Client: A phenylalanine stands out on a loop at the binding site of my target, the tRNA threonylcarbamoyladenosine biosynthesis protein TsaE from Candidatus Levybacteria.

The target sequence: MEETEFITRSARETEDLGSKLAHNFRIGNIIVLTGELGAGKTTFVQGVGKAFNIKSRIISPTFILVRRHKVKLKTQNSKLKTTTPLDETRGKQNLKTLYHIDLYRLEDSEEIKNLGLEEIFEDPNAIFFVEWGEKHEELKASWEINFEILEKDKRRITLKHE

My starting minibinder, 88 residues long: MSEETKEQLELAADMIFQLIMEAKVIAIQLKPLKLAVKRLAKSGGENAEEQLEEMAEDMEIIQEDFEELQEDMKDAKELLEEIAEEEQ

Structure prediction before any mutation:
């Protein structure tokens, strides 16, 4: 089990970290984000979205659970260029959708089980970010990322790759 | 059938799959919103006006997702019409 720690000193640094680490994630990954309210989970996802050229606004929903964001990474036409960008091998190819899921407002584990989120996870060209994902008892995360508030603008962000 | 037509049909099928996923997301978004509205109707609560404003904002988000579904459906329909015209 691999564990990596980062310290960020502003919301922008947390967002930049999300952008940088986006290249480590793969299609089909379920990334569970843990930590108290305001610890930087959504800001991190905004950074990942930036790296994936997502144009839709990534915001923390209040009563809804799931947002679907189109990934706008465009492969050149069917005639590939002779030089392939190095980043194409890091899981960006064929990614079409980022799902942003936030379970904050759900208290009942039975209700979570009955939402039908399993159908969303069947999308073969997607990546999934689940805030408060520890509430979903049956969810098998590919990554767990914990966000701790150290000081007003300072965060400890710990990644575990399962 | 030409190789180009097969490729267009596969693209159309993929577009329809994405419509299915968009529809599922909208349904999942509406469930907790419905429950929140019902809970507020039963008990009211100290912050009813603020909660109603949040619910309205969430409904706007759901509406935006529905509008995207409509746009994507139009694109899929146009591709199917294009394929049909080529098949004569």
């Amino acid at each position: 089990m691999e564990e990596t720690e980062f310290i960020t000193r502003s919301a922008r640094e947390t967002e930049d970290l999300g952008s940088k680490l986006a290249h480590n994630f793969r299609i089909g990954n379920i990334i569970v984000l843990t930590g108290e309210l305001g610890a930087g989970k959504t800001t991190f996802v905004q950074g990942v979205g930036k790296a994936f050229n997502i144009k839709s606004r990534i915001i923390s929903p209040t009563f809804i659970l799931v947002r679907r964001h189109k990934v706008k990474l465009k492969t050149q036409n069917s005639k590939l260029k002779t030089t392939t960008p190095l980043d194409e091998t890091r899981g960006k190819q064929n990614l079409k959708t980022l799902y942003h899921i936030d379970l904050y407002r759900l208290e009942d584990s039975e209700e979570i089980k009955n939402l039908g989120l399993e159908e969303i996870f069947e999308d073969p060209n997607a990546i999934f970010f689940v805030e408060w994902g520890e509430k979903h008892e049956e969810l098998k995360a590919s990554w767990e990322i914990n966000f701790e508030i150290l000081e007003k603008d300072k965060r400890r962000i710990t990644l575990k790759h399962e | 059938m030409s190789e180009e037509t097969k490729e267009q049909l596969e693209l159309a099928a993929d577009m329809i799959f994405q419509l299915i996923m968009e529809a599922k997301v909208i349904a999942i978004q509406l469930k907790p919103l419905k429950l929140a509205v019902k809970r507020l109707a039963k008990s009211g609560g100290e912050n009813a006006e603020e909660q109603l404003e949040e619910m309205a904002e969430d409904m706007e988000i759901i509406q935006e997702d529905f509008e995207e579904l409509q746009e994507d459906m139009k694109d899929a329909k146009e591709l199917l019409e294009e394929i049909a015209e080529e098949e004569q």

Consultant: That is the target's Phe63, and the binder lays two helices across the surface beside it. Every structure and outcome here is a model's prediction, plausible but unconfirmed by experiment. Each trial is compared with the best design so far, the reference.

Client: What happens with the binder's Gln18 to Glu and Val25 to Ala?

Consultant: Predicted binding is essentially unchanged. Glu18 turns a hydrogen bond with target Arg68 into a salt bridge, but sits near the like-charged Asp123. Ala25 still touches Arg68 while losing the target's Val66 and Tyr99. Gains and losses may cancel.

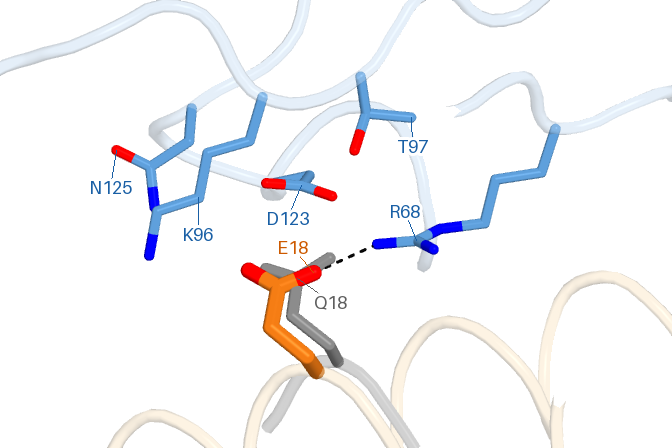
Gln18 to Glu near target Arg68 and Asp123, with the old side chain gray, the new one orange and target residues blue. Dashes in these pictures mark polar contacts in a single prediction; the text counts only contacts that most of the models share.

Client: And Val25 to Thr with Asp65 to Glu?

Consultant: The design ranks about the same. Threonine, shaped much like valine, keeps target Val66 and Arg68, though not Tyr99. Glu65 preserves the salt bridge to target Arg67.

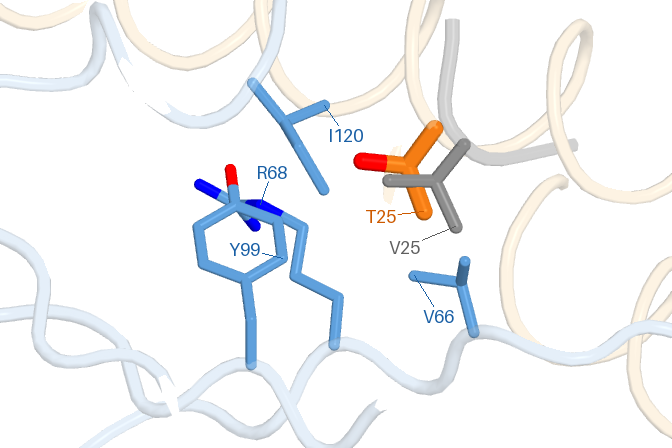
Val25 to Thr beside target Val66, Arg68 and Tyr99.

Client: How about Met21 to Val with Lys31 to Glu?

Consultant: Computed binding holds level. Val21 rests against target Tyr99 instead of Ile120 and Asp123. Lys31 only grazed the target's Asn114 and Leu115, so Glu31, with no stable contact, gives up little.

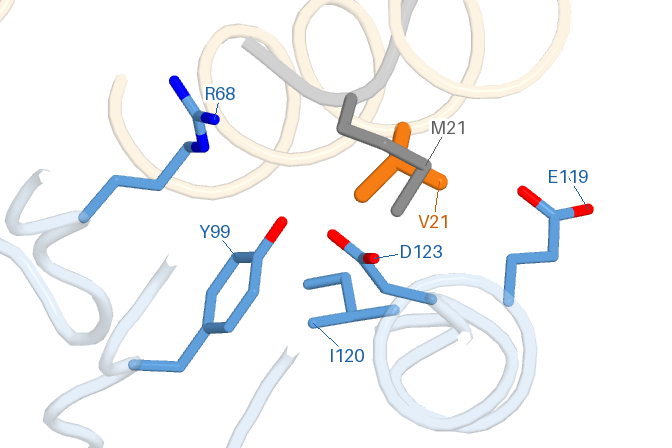
Met21 to Val among target Tyr99, Ile120 and Asp123.

Client: Suppose I change Met21 to Glu and Val25 to Leu.

Consultant: That is predicted to bind worse. Glu21 loses target Ile120 and puts a negative charge against Asp123, while the larger Leu25 loses Tyr99. Repulsion is plausible, but either mutation could be responsible.

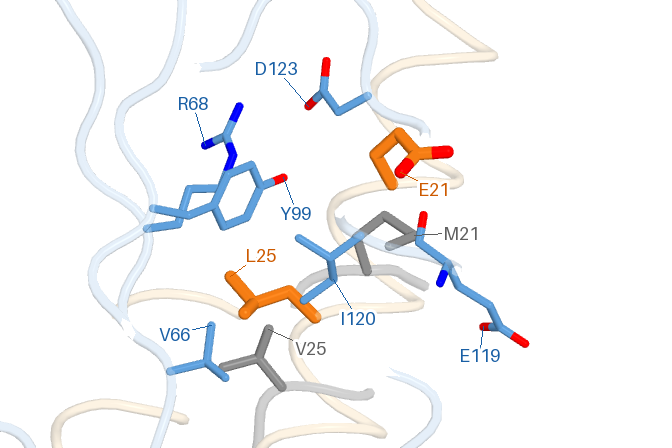
Met21 to Glu and Val25 to Leu near target Val66, Tyr99 and Asp123.

Client: What about Met21 to Ala alone?

Consultant: It ranks worse. Methionine lay against target Ile120 and Asp123, whereas alanine hardly reaches Arg68, Tyr99 or Asp123. Binder contacts with target Leu117 and Arg105 also go, so the cause need not be local.

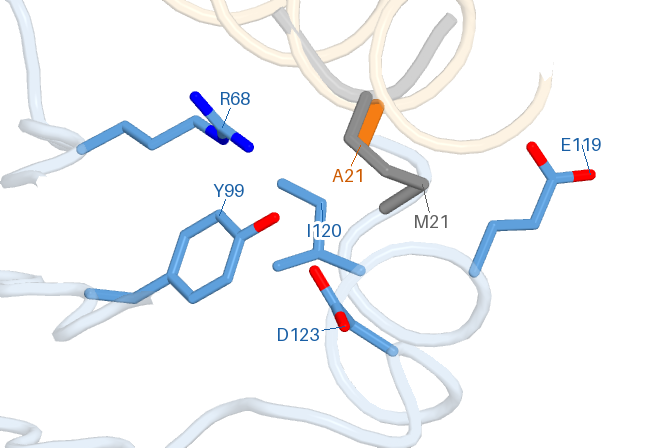
Met21 to Ala near target Tyr99, Ile120 and Asp123.

Client: Next, Gln29 to Ser with Lys31 to Val?

Consultant: There is no real change in predicted binding. Ser29 keeps the hydrogen bond to the backbone of target Val66 but leaves Ile64. Val31 adds a nonpolar contact with target Leu115, perhaps compensating.

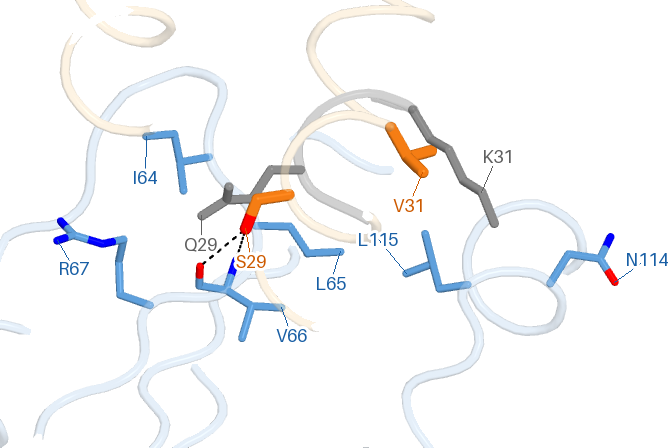
Gln29 to Ser and Lys31 to Val beside target Ile64, Val66 and Leu115.

Client: And Glu22 to Ala with Ile61 to Met?

Consultant: Computed binding goes up, and this becomes the reference. Ala22 gives up a salt bridge to target Arg68 but still touches it. Residue 61 lay against target Ile64 and Arg67; the longer, flexible methionine keeps Ile64 and reaches Ile59. The binder's Glu64 also pairs with Arg67. Better hydrophobic packing may help, though neither mutation is isolated.

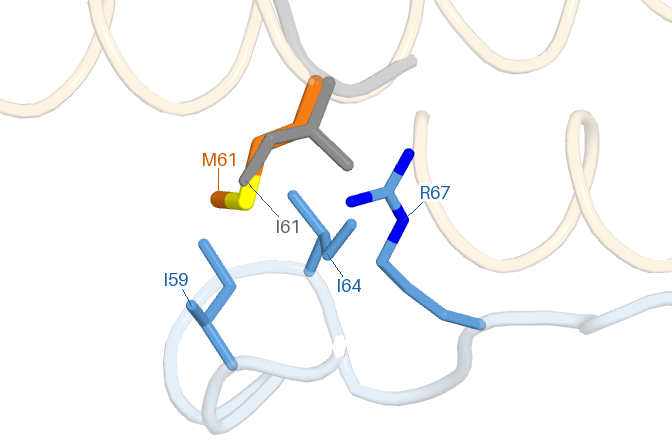
Ile61 to Met with target Ile59, Ile64 and Arg67.

Client: From there, Ala22 to Gln and Val25 to Tyr?

Consultant: The binder is less likely to bind, by the model. Gln22 touches target Arg68 as alanine did. Tyr25 adds hydrogen bonds to Arg67 and the Arg68 backbone, but loses Ile120, and the binder's Gln29 lets go of the Val66 backbone. The ring may be too bulky, since smaller residues were tolerated here.

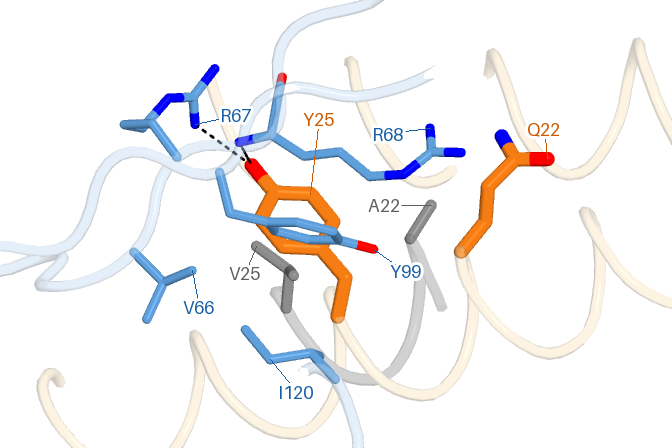
Ala22 to Gln and Val25 to Tyr against target Val66, Arg67 and Arg68.

Client: What of Arg39 to Phe with Asp72 to Asn?

Consultant: Predicted binding is reduced. Phe39 removes a positive charge near target Arg105 but finds no lasting partner. Neutral Asn72 loses the salt bridge to target Lys70, a plausible cost, though the pair prevents a firm attribution.

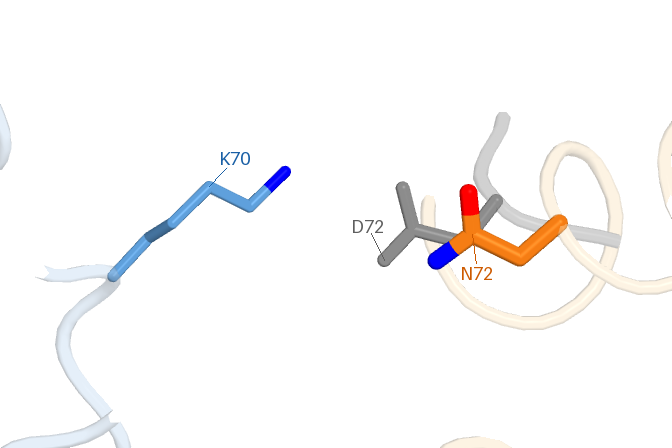
Asp72 to Asn near target Lys70.

Client: And the binder's Glu68 to Asp?

Consultant: Its rank hardly moves. The shorter acid loses the salt bridge to target Lys70 and only brushes it. That bridge seems dispensable, perhaps because the binder's Asp72 also pairs with Lys70.

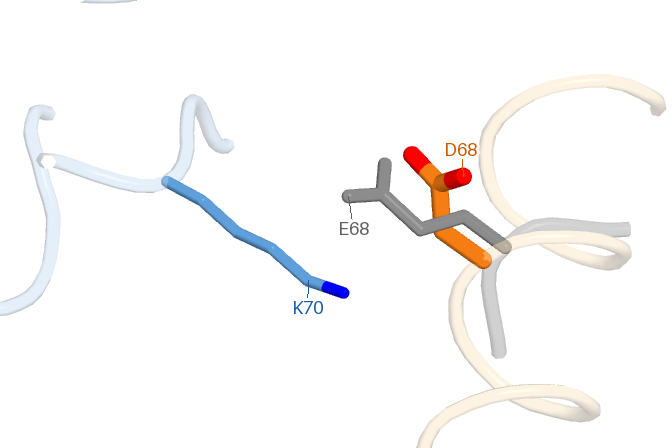
Glu68 to Asp near target Lys70.

Client: How do Ile28 to Glu and Lys31 to Glu fare?

Consultant: They are predicted to bind far worse. Ile28 nestled against target Ile120, while Glu28 scarcely meets Leu115 and Gly116. Glu31 loses lysine's hydrogen bonds to the target backbone at Asn114 and Leu115. Since Glu31 was tolerated in an earlier pair, I suspect the charge at 28, facing a hydrophobic patch.

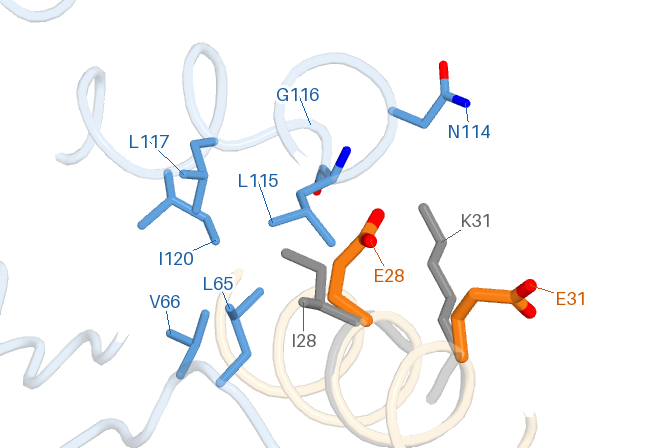
Ile28 to Glu and Lys31 to Glu near target Asn114, Leu115 and Ile120.

Client: What does Met21 to Pro do?

Consultant: It ranks better and is carried forward as the reference. Proline gives up target Ile120 and makes only glancing contacts, much as alanine did, so its own contacts don't explain this. Elsewhere, the binder's Ile28 gains target Gly116 and Leu117, and Gln18 gains Lys96. Proline may alter how the helix sits.

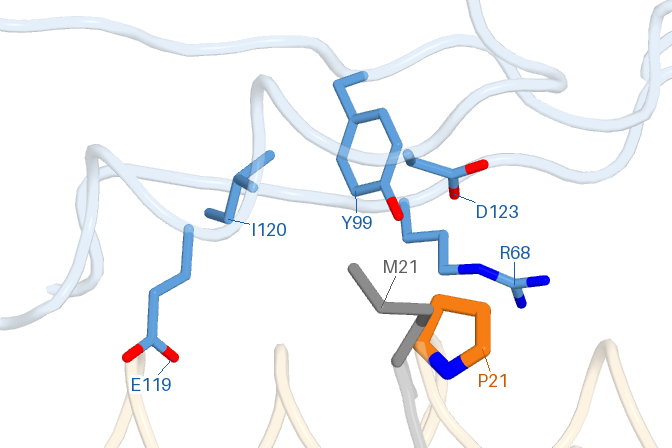
Met21 to Pro near target Tyr99, Ile120 and Asp123.

Client: Now the binder's Asp65 to Glu with Glu68 to Ile?

Consultant: Computed binding goes down sharply. The salt bridges to target Arg67 and Lys70 both disappear, and the binder shifts position. Glu65 was tolerated before, as was Asp68, so the likelier cause is a hydrophobic residue on this basic surface, or the combination.

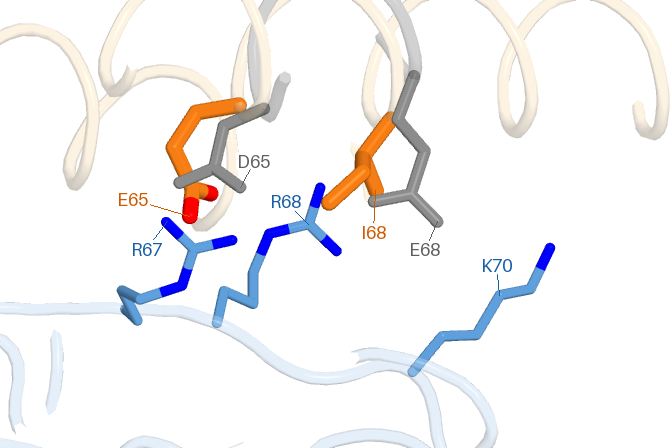
Asp65 to Glu and Glu68 to Ile by target Arg67, Arg68 and Lys70.

Client: And Gln18 to Ser?

Consultant: This one is less likely to bind, by the model. Gln18 hydrogen-bonded to target Arg68 and Thr97 and leaned on Lys96; the short serine bonds to Asp123 instead. The binder's Lys31 and Pro32 also lose target Leu115, which may contribute.

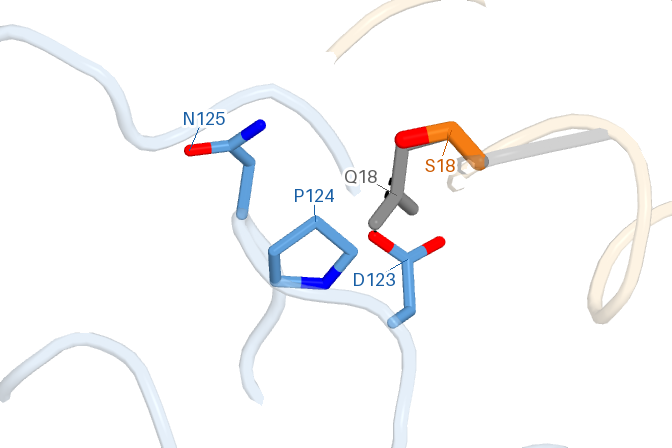
Gln18 to Ser near target Asp123, with the old binder laid onto the new pose.

Client: What about Gln18 to Ser together with Pro32 to Ala?

Consultant: Predicted binding is improved, giving a new reference. Ser18 merely skims target Arg68. Ala32 touches target Ile64, Leu65 and Leu115, just as proline did, while the binder's Ile28 gains Val66 and Leu35 gains Glu111. Serine alone ranked worse, so Ala32 makes the difference here, perhaps by restoring a helical backbone hydrogen bond that proline cannot donate.

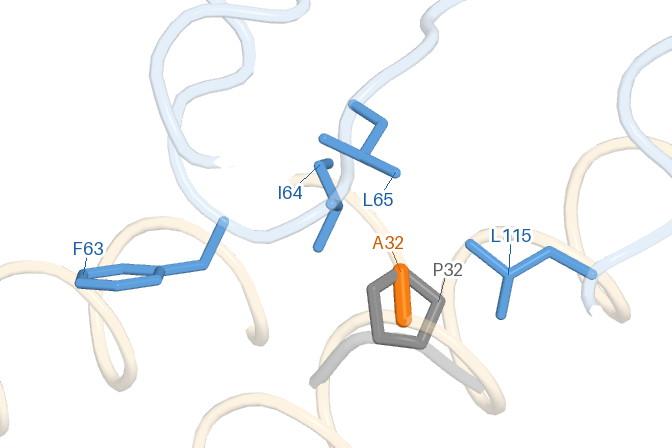
Pro32 to Ala against target Ile64, Leu65 and Leu115.

Client: And then Ser18 to Arg?

Consultant: It ranks about level, so serine stays. Where serine made little contact, arginine lies along target Lys96, but their like charges may offset that gain.

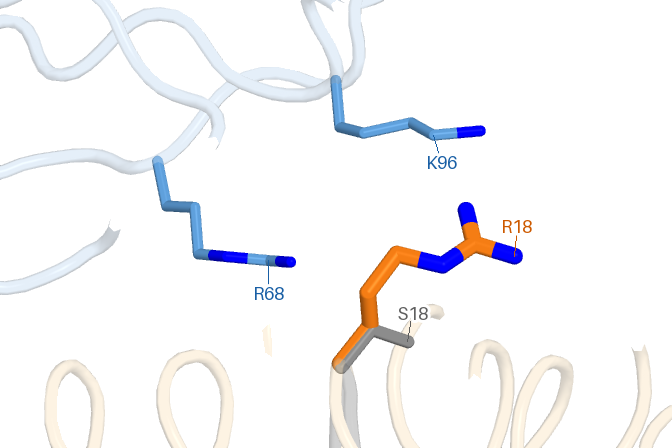
Ser18 to Arg near target Arg68 and Lys96.

Client: Which design is best overall?

Consultant: The one carrying Gln18 to Ser, Met21 to Pro, Glu22 to Ala, Pro32 to Ala and Ile61 to Met. It ranks far better than the start, with a confidently predicted interface.

Its sequence: MSEETKEQLELAADMIFSLIPAAKVIAIQLKALKLAVKRLAKSGGENAEEQLEEMAEDMEMIQEDFEELQEDMKDAKELLEEIAEEEQ

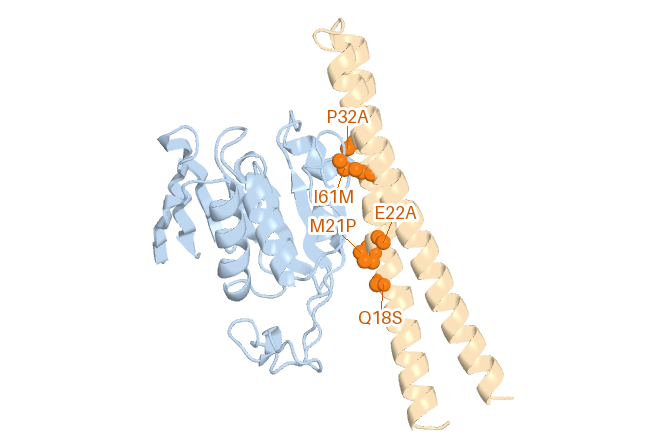
The final complex, with the target pale blue, the binder pale orange and side chains that differ from the start as orange spheres.

Client: So what does this target want from a binder?

Consultant: The predictions favor a hydrophobic center with charged edges. On the first helix, that means Ile28 against target Val66, Leu117 and Ile120, a compact residue at 25, alanine at 32, and a side chain at 29 that hydrogen-bonds to the Val66 backbone. Proline is favored at 21, for unclear reasons.

The binder's Ala36, Gln51, Glu54 and Met55 surround target Phe63, and Asp58 hydrogen-bonds to that loop, though none of these was varied. Met61 reaches the target's Ile59 and Ile64. Acids at binder positions 64, 65, 68 and 72 suit the target's Arg57, Arg67 and Lys70.

Judging from paired mutations, the things to avoid are charge at 28, bulk at 25, an acid at 21 beside target Asp123, and removal of the negative charges facing target Lys70.